The target is protoporphyrinogen IX dehydrogenase [quinone] from Pseudovibrio.

Target sequence: MKHYLGYASHDGQTQKIIDKIANTLEHKGHNVVLLPLVTGEEPLPRDLSVARIVIGAPIRYGFHLRPARVFIRRNLDDLNHAQTSFFSVNLTARKPGKDTPENNEYLRKFLTKSKFQPKHTAVFAGALNYPNYKPWDRLMIQLIMKMTNGPTDPKRSTEFTNWTAVQDFAISLSP

Starting minibinder sequence: MKEAYLLAMALEGKAKDPNVDDDERANLEKLARDTRRFIRENKHNLTPEKLKKHFEYIDEQLGFDIFYSFQ

Predicted starting complex, target first:
């Protein structure tokens, strides 16, 4: 089965998650086509009647990245009629009880407001990479982590992603 | 309490970044106002539990994936 993997990210954790999904699907004998979403105006694949599509995006400042939001909005009806899956990457999923679609407020709000109706959804925790953050972002995140008992070392990166859950999601995309 | 003042300043500072879009900016500005209100309402009655609760609220509203979000 052909799978299109659409993603908004540039060399980030969302891309690592996409690469894991792609490798899992290819190992199962499926064909994978990567679809980087840079502006959200990228063409929708024309063969979605005989293919499947996954869209993945991280959240920043309370919103999924704009290229993913734009792509979904421009192609809403076609994506809702296709075999579309969606995953959200956000740090709140690092918390027990926030790592499912029904318990993650960002995913629920986004799907309700956008009217996007993917057949399958997932949420994954991302990573912290303090050395790469701009000053205001680093301050906000360090304060939040300090007050929520998370990692605060400015010289360290921390990965929260449950790679088994990512692999299980990929397997579920094509039984 | 100084953590809450720093949080408000960081939210306000980030809201002025030209690289955030209008929806992101509006949320950052709202959360900064929420934090300033929290400071005013609790400056004489602050507990560690109230402070933690406010930061959990802000964490829930921001939802970062900040790994490589910018180069």
């Amino acid at each position: 089965m052909k799978h299109y993997l659409g993603y908004a990210s540039h060399d980030g954790q969302t891309q690592k998650i996409i690469d894991k999904i792609a490798n899992t699907l290819e190992h199962k004998g499926h064909n994978v086509v990567l679809l980087p979403l840079v502006t959200g105006e990228e063409p929708l694949p024309r063969d979605l009647s005989v293919a499947r599509i996954v869209i993945g995006a991280p959240i920043r400042y309370g919103f999924h990245l704009r290229p993913a939001r734009v792509f979904i909005r421009r192609n809403l009806d076609d994506l809702n009629h296709a075999q579309t899956s969606f995953f959200s990457v956000n740090l709140t999923a690092r918390k027990p009880g926030k790592d499912t679609p029904e318990n993650n407020e960002y995913l629920r709000k986004f799907l309700t407001k956008s009217k996007f109706q993917p057949k399958h959804t997932a949420v994954f925790a991302g990573a912290l990479n303090y050395p790469n953050y701009k000053p205001w972002d680093r301050l906000m995140i360090q304060l939040i982590m300090k007050m929520t008992n998370g990692p605060t070392d400015p010289k360290r990166s921390t990965e929260f992603t449950n790679w088994t859950a990512v692999q299980d999601f990929a397997i579920s995309l094509s039984p | 309490m100084k953590e809450a003042y720093l949080l408000a300043m960081a939210l306000e500072g980030k809201a002025k970044d030209p690289n955030v879009d209008d929806d992101e900016r509006a949320n950052l500005e709202k959360l900064a106002r929420d934090t300033r209100r929290f400071i005013r309402e609790n400056k004489h009655n602050l507990t560690p539990e109230k402070l933690k609760k406010h930061f959990e609220y802000i964490d829930e509203q921001l939802g970062f994936d900040i790994f490589y979000s910018f180069q």

All structures and binding effects described here are predicted by computation, and none has been measured.

Q: Binder loop residue I66 rests against target L91, L128 and I141, while binder F70 has no stable partner. What does I66->W + F70->Y do?

A: The step is computed to be about neutral, so the baseline, the best design so far, remains the start. W66 keeps only target I141, and Y70 stays unengaged.

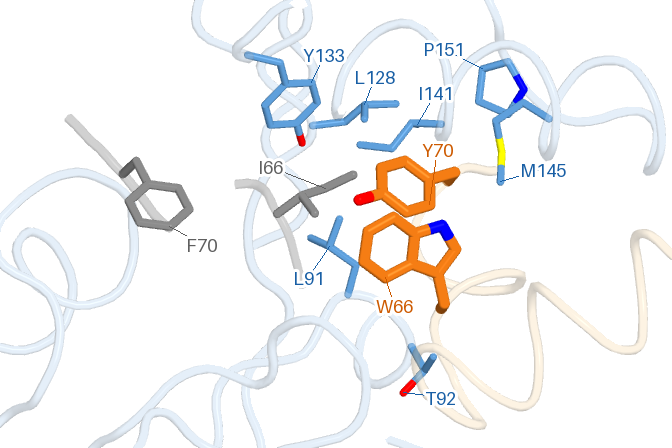
I66->W + F70->Y is shown near target L91, L128 and I141, with old side chains gray, new ones orange and target residues blue. In every panel, a dashed line is a polar contact in that particular model; the discussion ignores those that don't recur across predictions.

Q: What about F70->D alone, at that unengaged loop position?

A: It is computed to be favorable and joins the baseline. D70 finds no lasting partner either, so contacts do not explain the gain.

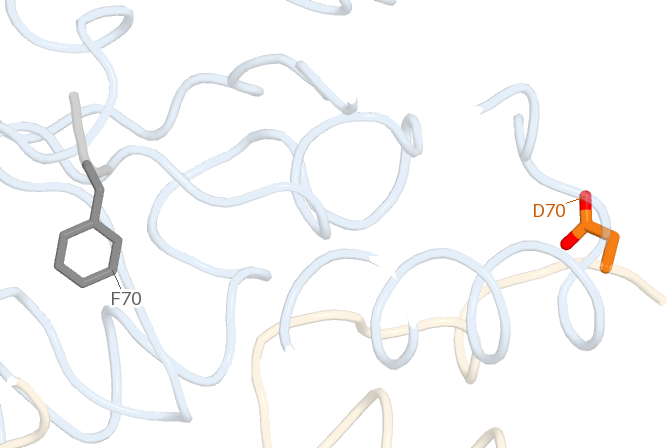
F70->D is shown, with no target residue close enough to draw.

Q: In helix 1, A10 touches target W136, L139 and M140, and G13 grazes W136. Binder loop residue F67 now lacks stable contacts. How does A10->M + G13->N + F67->D fare?

A: Computed to be favorable, all three carry forward. M10 keeps the same partners, N13 leans on target W136, and D67 hydrogen-bonds to target S9, T14 and the Q13 and T14 backbone. That site plausibly suits a carboxylate, though no substitution is isolated.

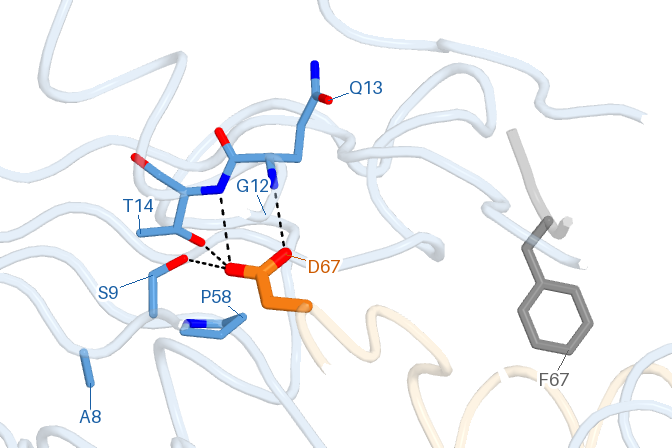
F67->D is shown beside target S9, Q13 and T14.

Q: M10 touches target W136, L139 and M140. E24 in helix 2 forms a salt bridge with target R60, and D59 in helix 3 with target R94 and K95. What follows from M10->V + E24->I + D59->W?

A: The step is computed to be unfavorable and is dropped. V10 keeps its partners, I24 touches only target Y61, and W59 reaches a hydrophobic patch including target L91, I141 and M145. The added packing probably cannot replace the lost salt bridges.

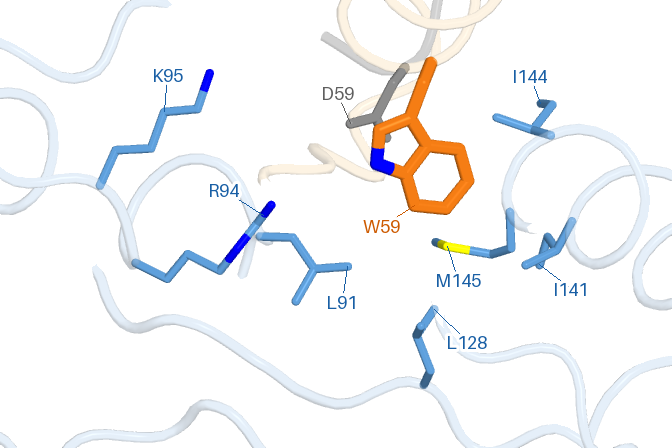
D59->W is shown among target L91, R94, K95 and I144.

Q: Loop residue D21 pairs with target R69, and D59 with target R94 and K95. How does D21->A + D59->P compare?

A: It is computed to be strongly unfavorable, and the baseline stands. These salt bridges vanish, although P59 still touches target I144. Proline may also strain helix 3.

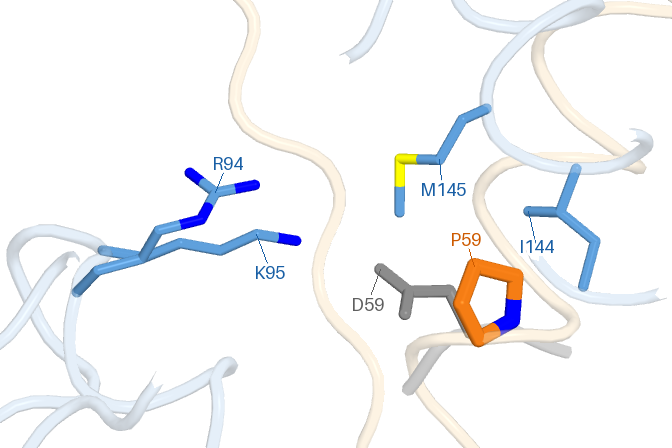
D59->P is shown near target R94, K95 and I144.

Q: In helix 3, L51 touches target M147 and E60 pairs with target K95. Loop residue G63 bonds through its backbone to target Y106. What does L51->F + E60->M + G63->I do?

A: The set is computed to be unfavorable and is discarded. F51 keeps target M147, M60 loses the salt bridge, and I63 trades its hydrogen bond for packing against target I59, N90, T92 and Y106. Lost charge or glycine flexibility may be responsible.

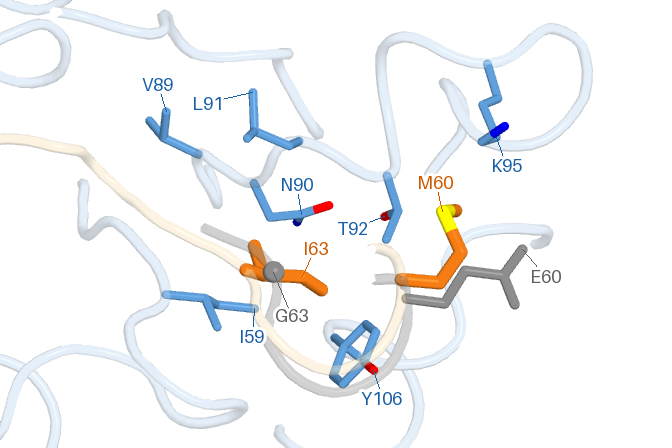
G63->I + E60->M is shown with target T92, K95 and Y106.

Q: M10 touches target W136, L139 and M140, and loop residue F64 touches target Y61, M140, I141 and I144. What about M10->A + F64->T?

A: This pair is computed to be favorable and enters the baseline. A10 keeps target L139 and M140, and T64 only I141. Binder E3 regains a salt bridge to target K146. Smaller side chains may let the binder settle better.

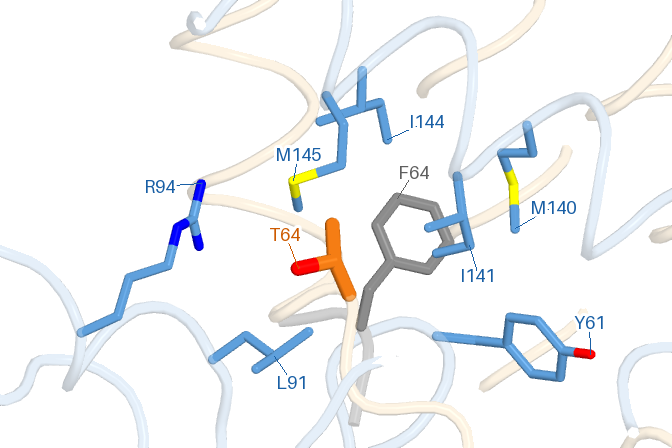
F64->T is shown with target Y61, M140, I141 and I144.

Q: K52 in helix 3 skims target M147 and N149, while D67 hydrogen-bonds to target S9 and T14. How does K52->L + D67->E fare?

A: The step is computed to be favorable, and both are kept. L52 meets target T148. E67 retains the hydrogen bonds and adds packing against target G12, Q13 and T14, perhaps through its longer reach. Either substitution could contribute.

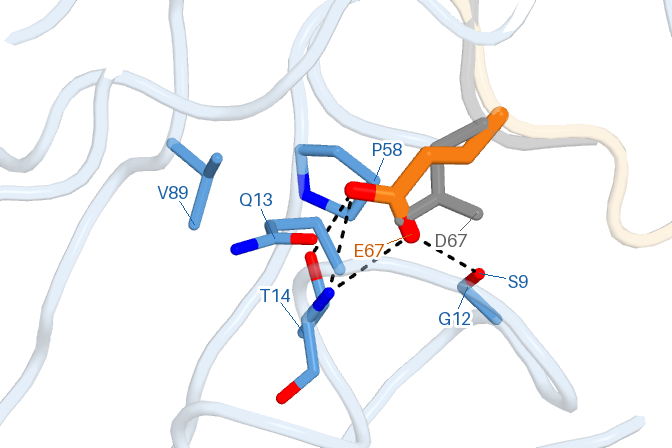
D67->E is shown beside target S9, G12, Q13 and T14.

Q: L51 touches target M147, its helix 3 neighbor F55 covers target L143, I144 and M147, and E67 bonds to target S9 and T14. What follows from L51->R + F55->L + E67->N?

A: The result is computed to be strongly unfavorable, so the baseline holds. R51 disengages, L55 keeps only target M147, and N67 loses the hydrogen bonds. Hydrophobic and polar anchors probably both suffer.

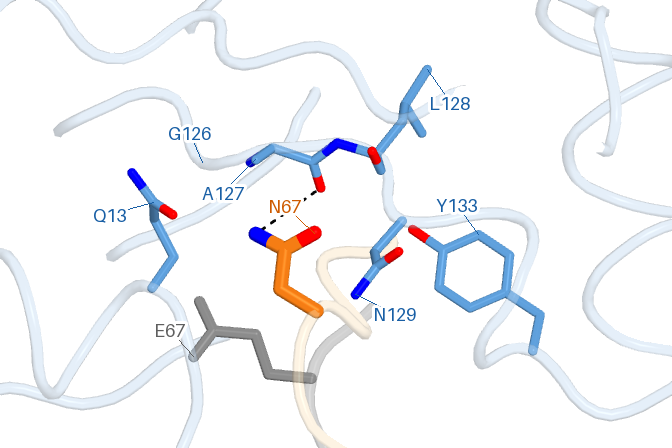
E67->N is shown near target Q13, A127 and N129.

Q: Loop residue V20 touches target Y61, while E24 pairs with target R60 and lies against Y61 and F63. What does V20->Y + E24->G do?

A: It is computed to be strongly unfavorable and is dropped. Y20 reaches target R60 and Y61, but G24 offers no salt bridge and little packing. Glycine may also loosen helix 2.

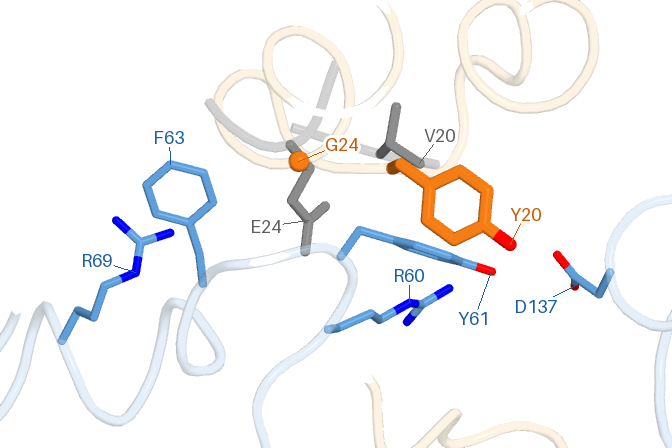
V20->Y + E24->G is shown with target R60, Y61 and F63.

Q: G63 bonds to target Y106, and D70 now forms a salt bridge with target R60. How does G63->F + D70->E compare?

A: Computed to be strongly unfavorable, the pair is discarded. Both interactions disappear, and the binder shifts, with its F63 against target L91 and I144. As with isoleucine, bulk at position 63 may disturb the loop.

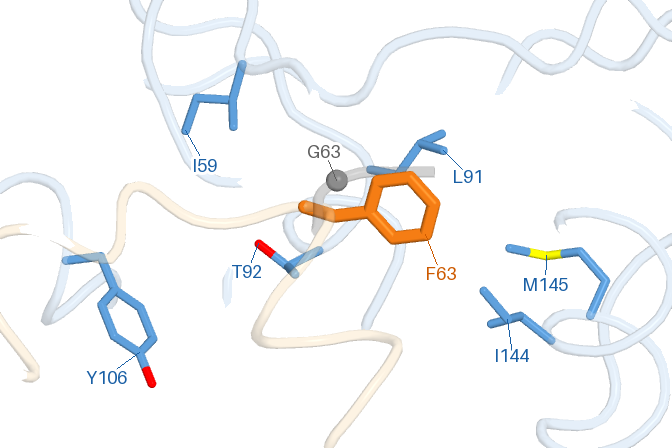
G63->F is shown among target L91, Y106 and I144.

Q: L62, ending helix 3, touches target Y61 and M140 and bonds backbone to backbone with Y61 and G62. I66 now touches target Y61, D137 and I141. What about L62->Q + I66->L?

A: The step is computed to be strongly unfavorable, and neither is kept. Q62 loses the backbone bond to target Y61, while L66 exchanges Y61 for target R60 and Y133. Polar glutamine may suit its hydrophobic surroundings poorly.

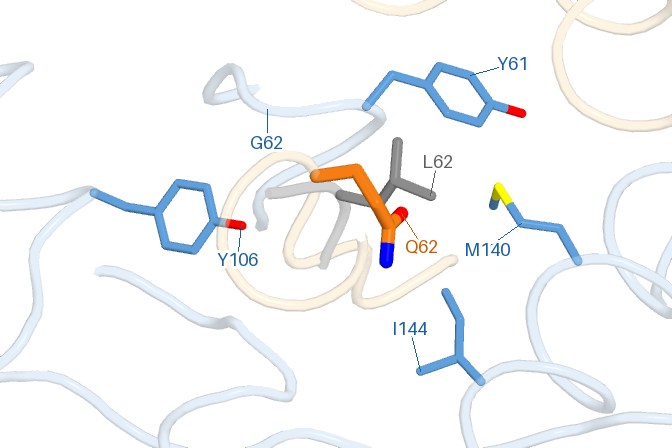
L62->Q is shown with target Y61, G62 and M140.

Q: E24 pairs with target R60, loop residue D65 bonds to the backbone of target L91 and G126, and E67 to target S9 and T14. How does E24->D + D65->E + E67->K fare?

A: It is computed to be strongly unfavorable, leaving the baseline unchanged. D24 keeps its salt bridge, but E65 moves to target Q13, P58 and I59, and K67 to target D11 and R60. Displacing both loop anchors is the likely cost.

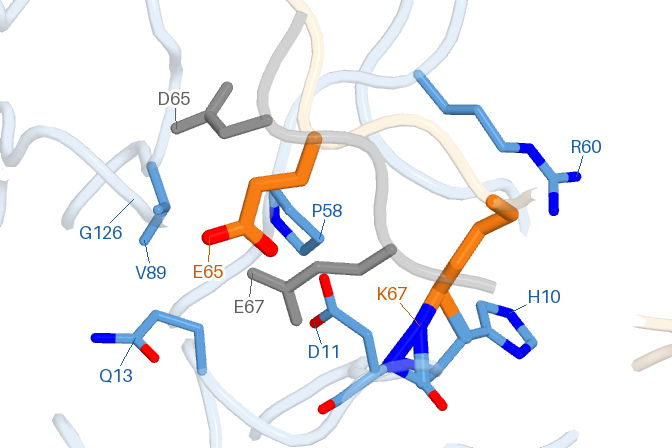
D65->E + E67->K is shown near target D11, Q13, P58 and R60.

Q: E3 in helix 1 pairs with target K146, and E67 bonds to target S9 and T14. What follows from E3->D + E67->D?

A: The pair is computed to be unfavorable and is dropped. Both shorter acids keep these partners, but binder helix 3 loses some contact with target I144 and T148. Reduced reach at either position may alter how the binder sits.

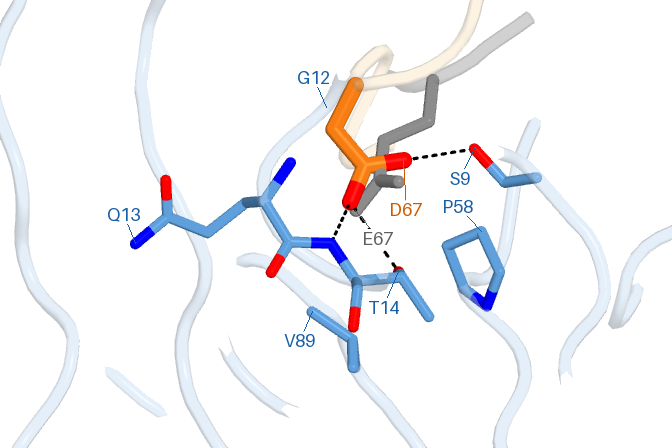
E67->D is shown beside target S9, T14 and P58.

Q: A10 rests against target L139 and M140. What does A10->M do alone?

A: It is computed to be strongly unfavorable, so alanine stays. M10 gains no partner, while binder L11 loses target M140 and binder K14 loses packing against target W136 and D137. Methionine may crowd helix 1, and its earlier success may have come from the accompanying substitutions.

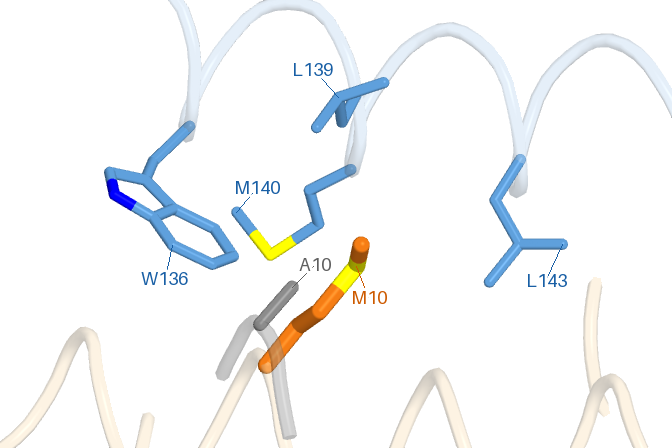
A10->M is shown with target W136, L139 and M140.

Q: L51 touches target M147, D65 bonds to target L91 and G126, and terminal Q71 is unengaged. How does L51->V + D65->L + Q71->Y compare?

A: The set is computed to be strongly unfavorable and is discarded. V51 keeps target M147 and Y71 meets target P67. L65 packs nearby but forfeits the hydrogen bonds, a plausible cause.

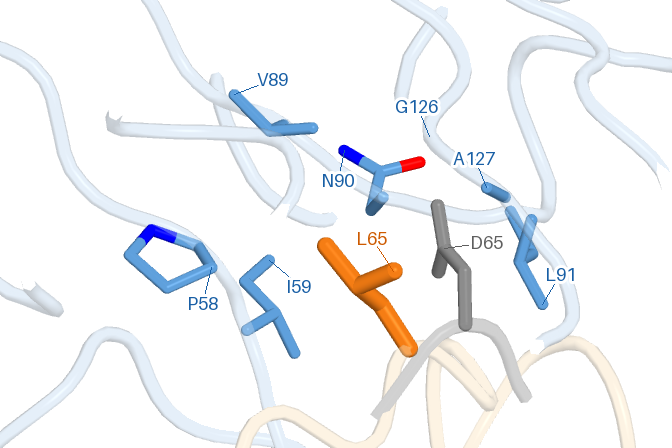
D65->L is shown among target N90, L91 and G126.

Q: L28 in helix 2 touches target Y61, and binder Q61 in helix 3 bonds through its backbone to target Y106. What about L28->V + Q61->W?

A: It is computed to be strongly unfavorable, and the baseline stands. Both contacts survive, so they do not explain the drop, although binder K14 loses packing against target W136 and D137.

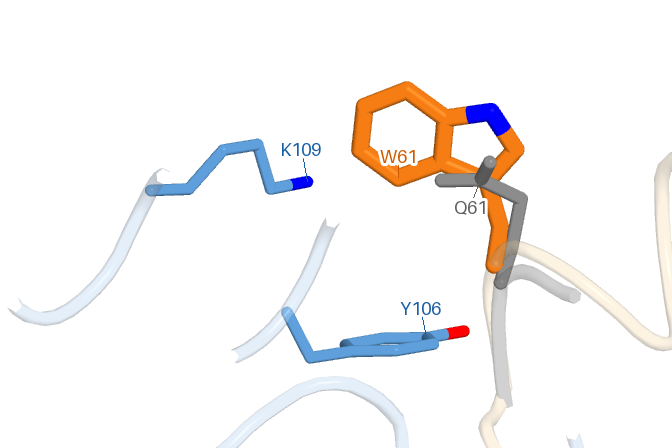
Q61->W is shown near target Y106 and K109.

Q: In the binder's loops, N19 bonds through its backbone to target R60, while Y68 touches target Y133 and hydrogen-bonds to K134 and D137. How does N19->Q + Y68->Q fare?

A: The step is computed to be unfavorable and is not kept. Q19 adds a hydrogen bond to target K134, but Q68 merely brushes target D11 and N132. Losing tyrosine's interactions probably outweighs that gain.

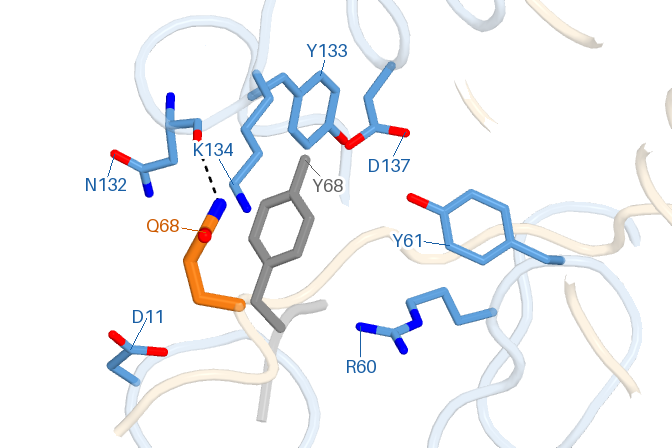
Y68->Q is shown with target Y133, K134 and D137.

The best variant carries G13->N + K52->L + F64->T + F67->E + F70->D and is computed to be strongly favorable relative to the start, with a confidently predicted interface.

Final sequence: MKEAYLLAMALENKAKDPNVDDDERANLEKLARDTRRFIRENKHNLTPEKLLKHFEYIDEQLGTDIEYSDQ

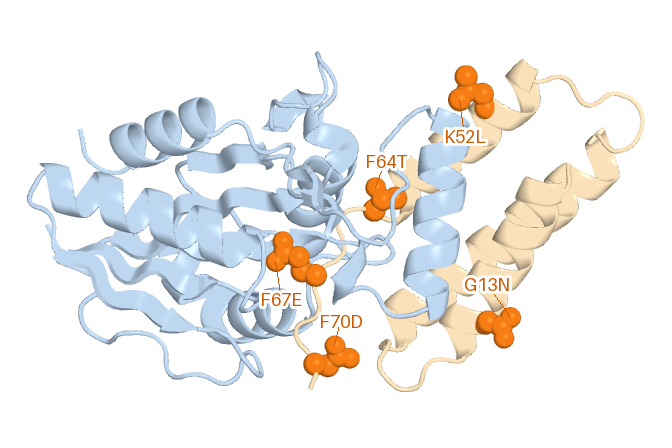
The final complex shows the target in pale blue and the binder in pale orange, with side chains that differ from the start as orange spheres.

The predictions favor a binder with acids around a hydrophobic center, though most positions are tested only in combination. Binder E67 hydrogen-bonds to target S9 and T14, and binder D65 to the backbone of target L91 and G126. Binder E3, D21, E24, D59 and E60 pair with target K146, R69, R60, R94 and K95, respectively, and aspartate is favored over phenylalanine at binder position 70. Hydrophobic binder L51, L52 and F55 cover the target helix from L143 to T148, binder V20, L28 and L62 surround target Y61, and binder Y68 supplies both packing and hydrogen bonds.

The predictions also favor small side chains at binder positions 10, 63 and 64. They argue against adding bulk there, removing or reversing the interface acids, resizing the acids at 65 and 67, and trading polar anchors for extra packing.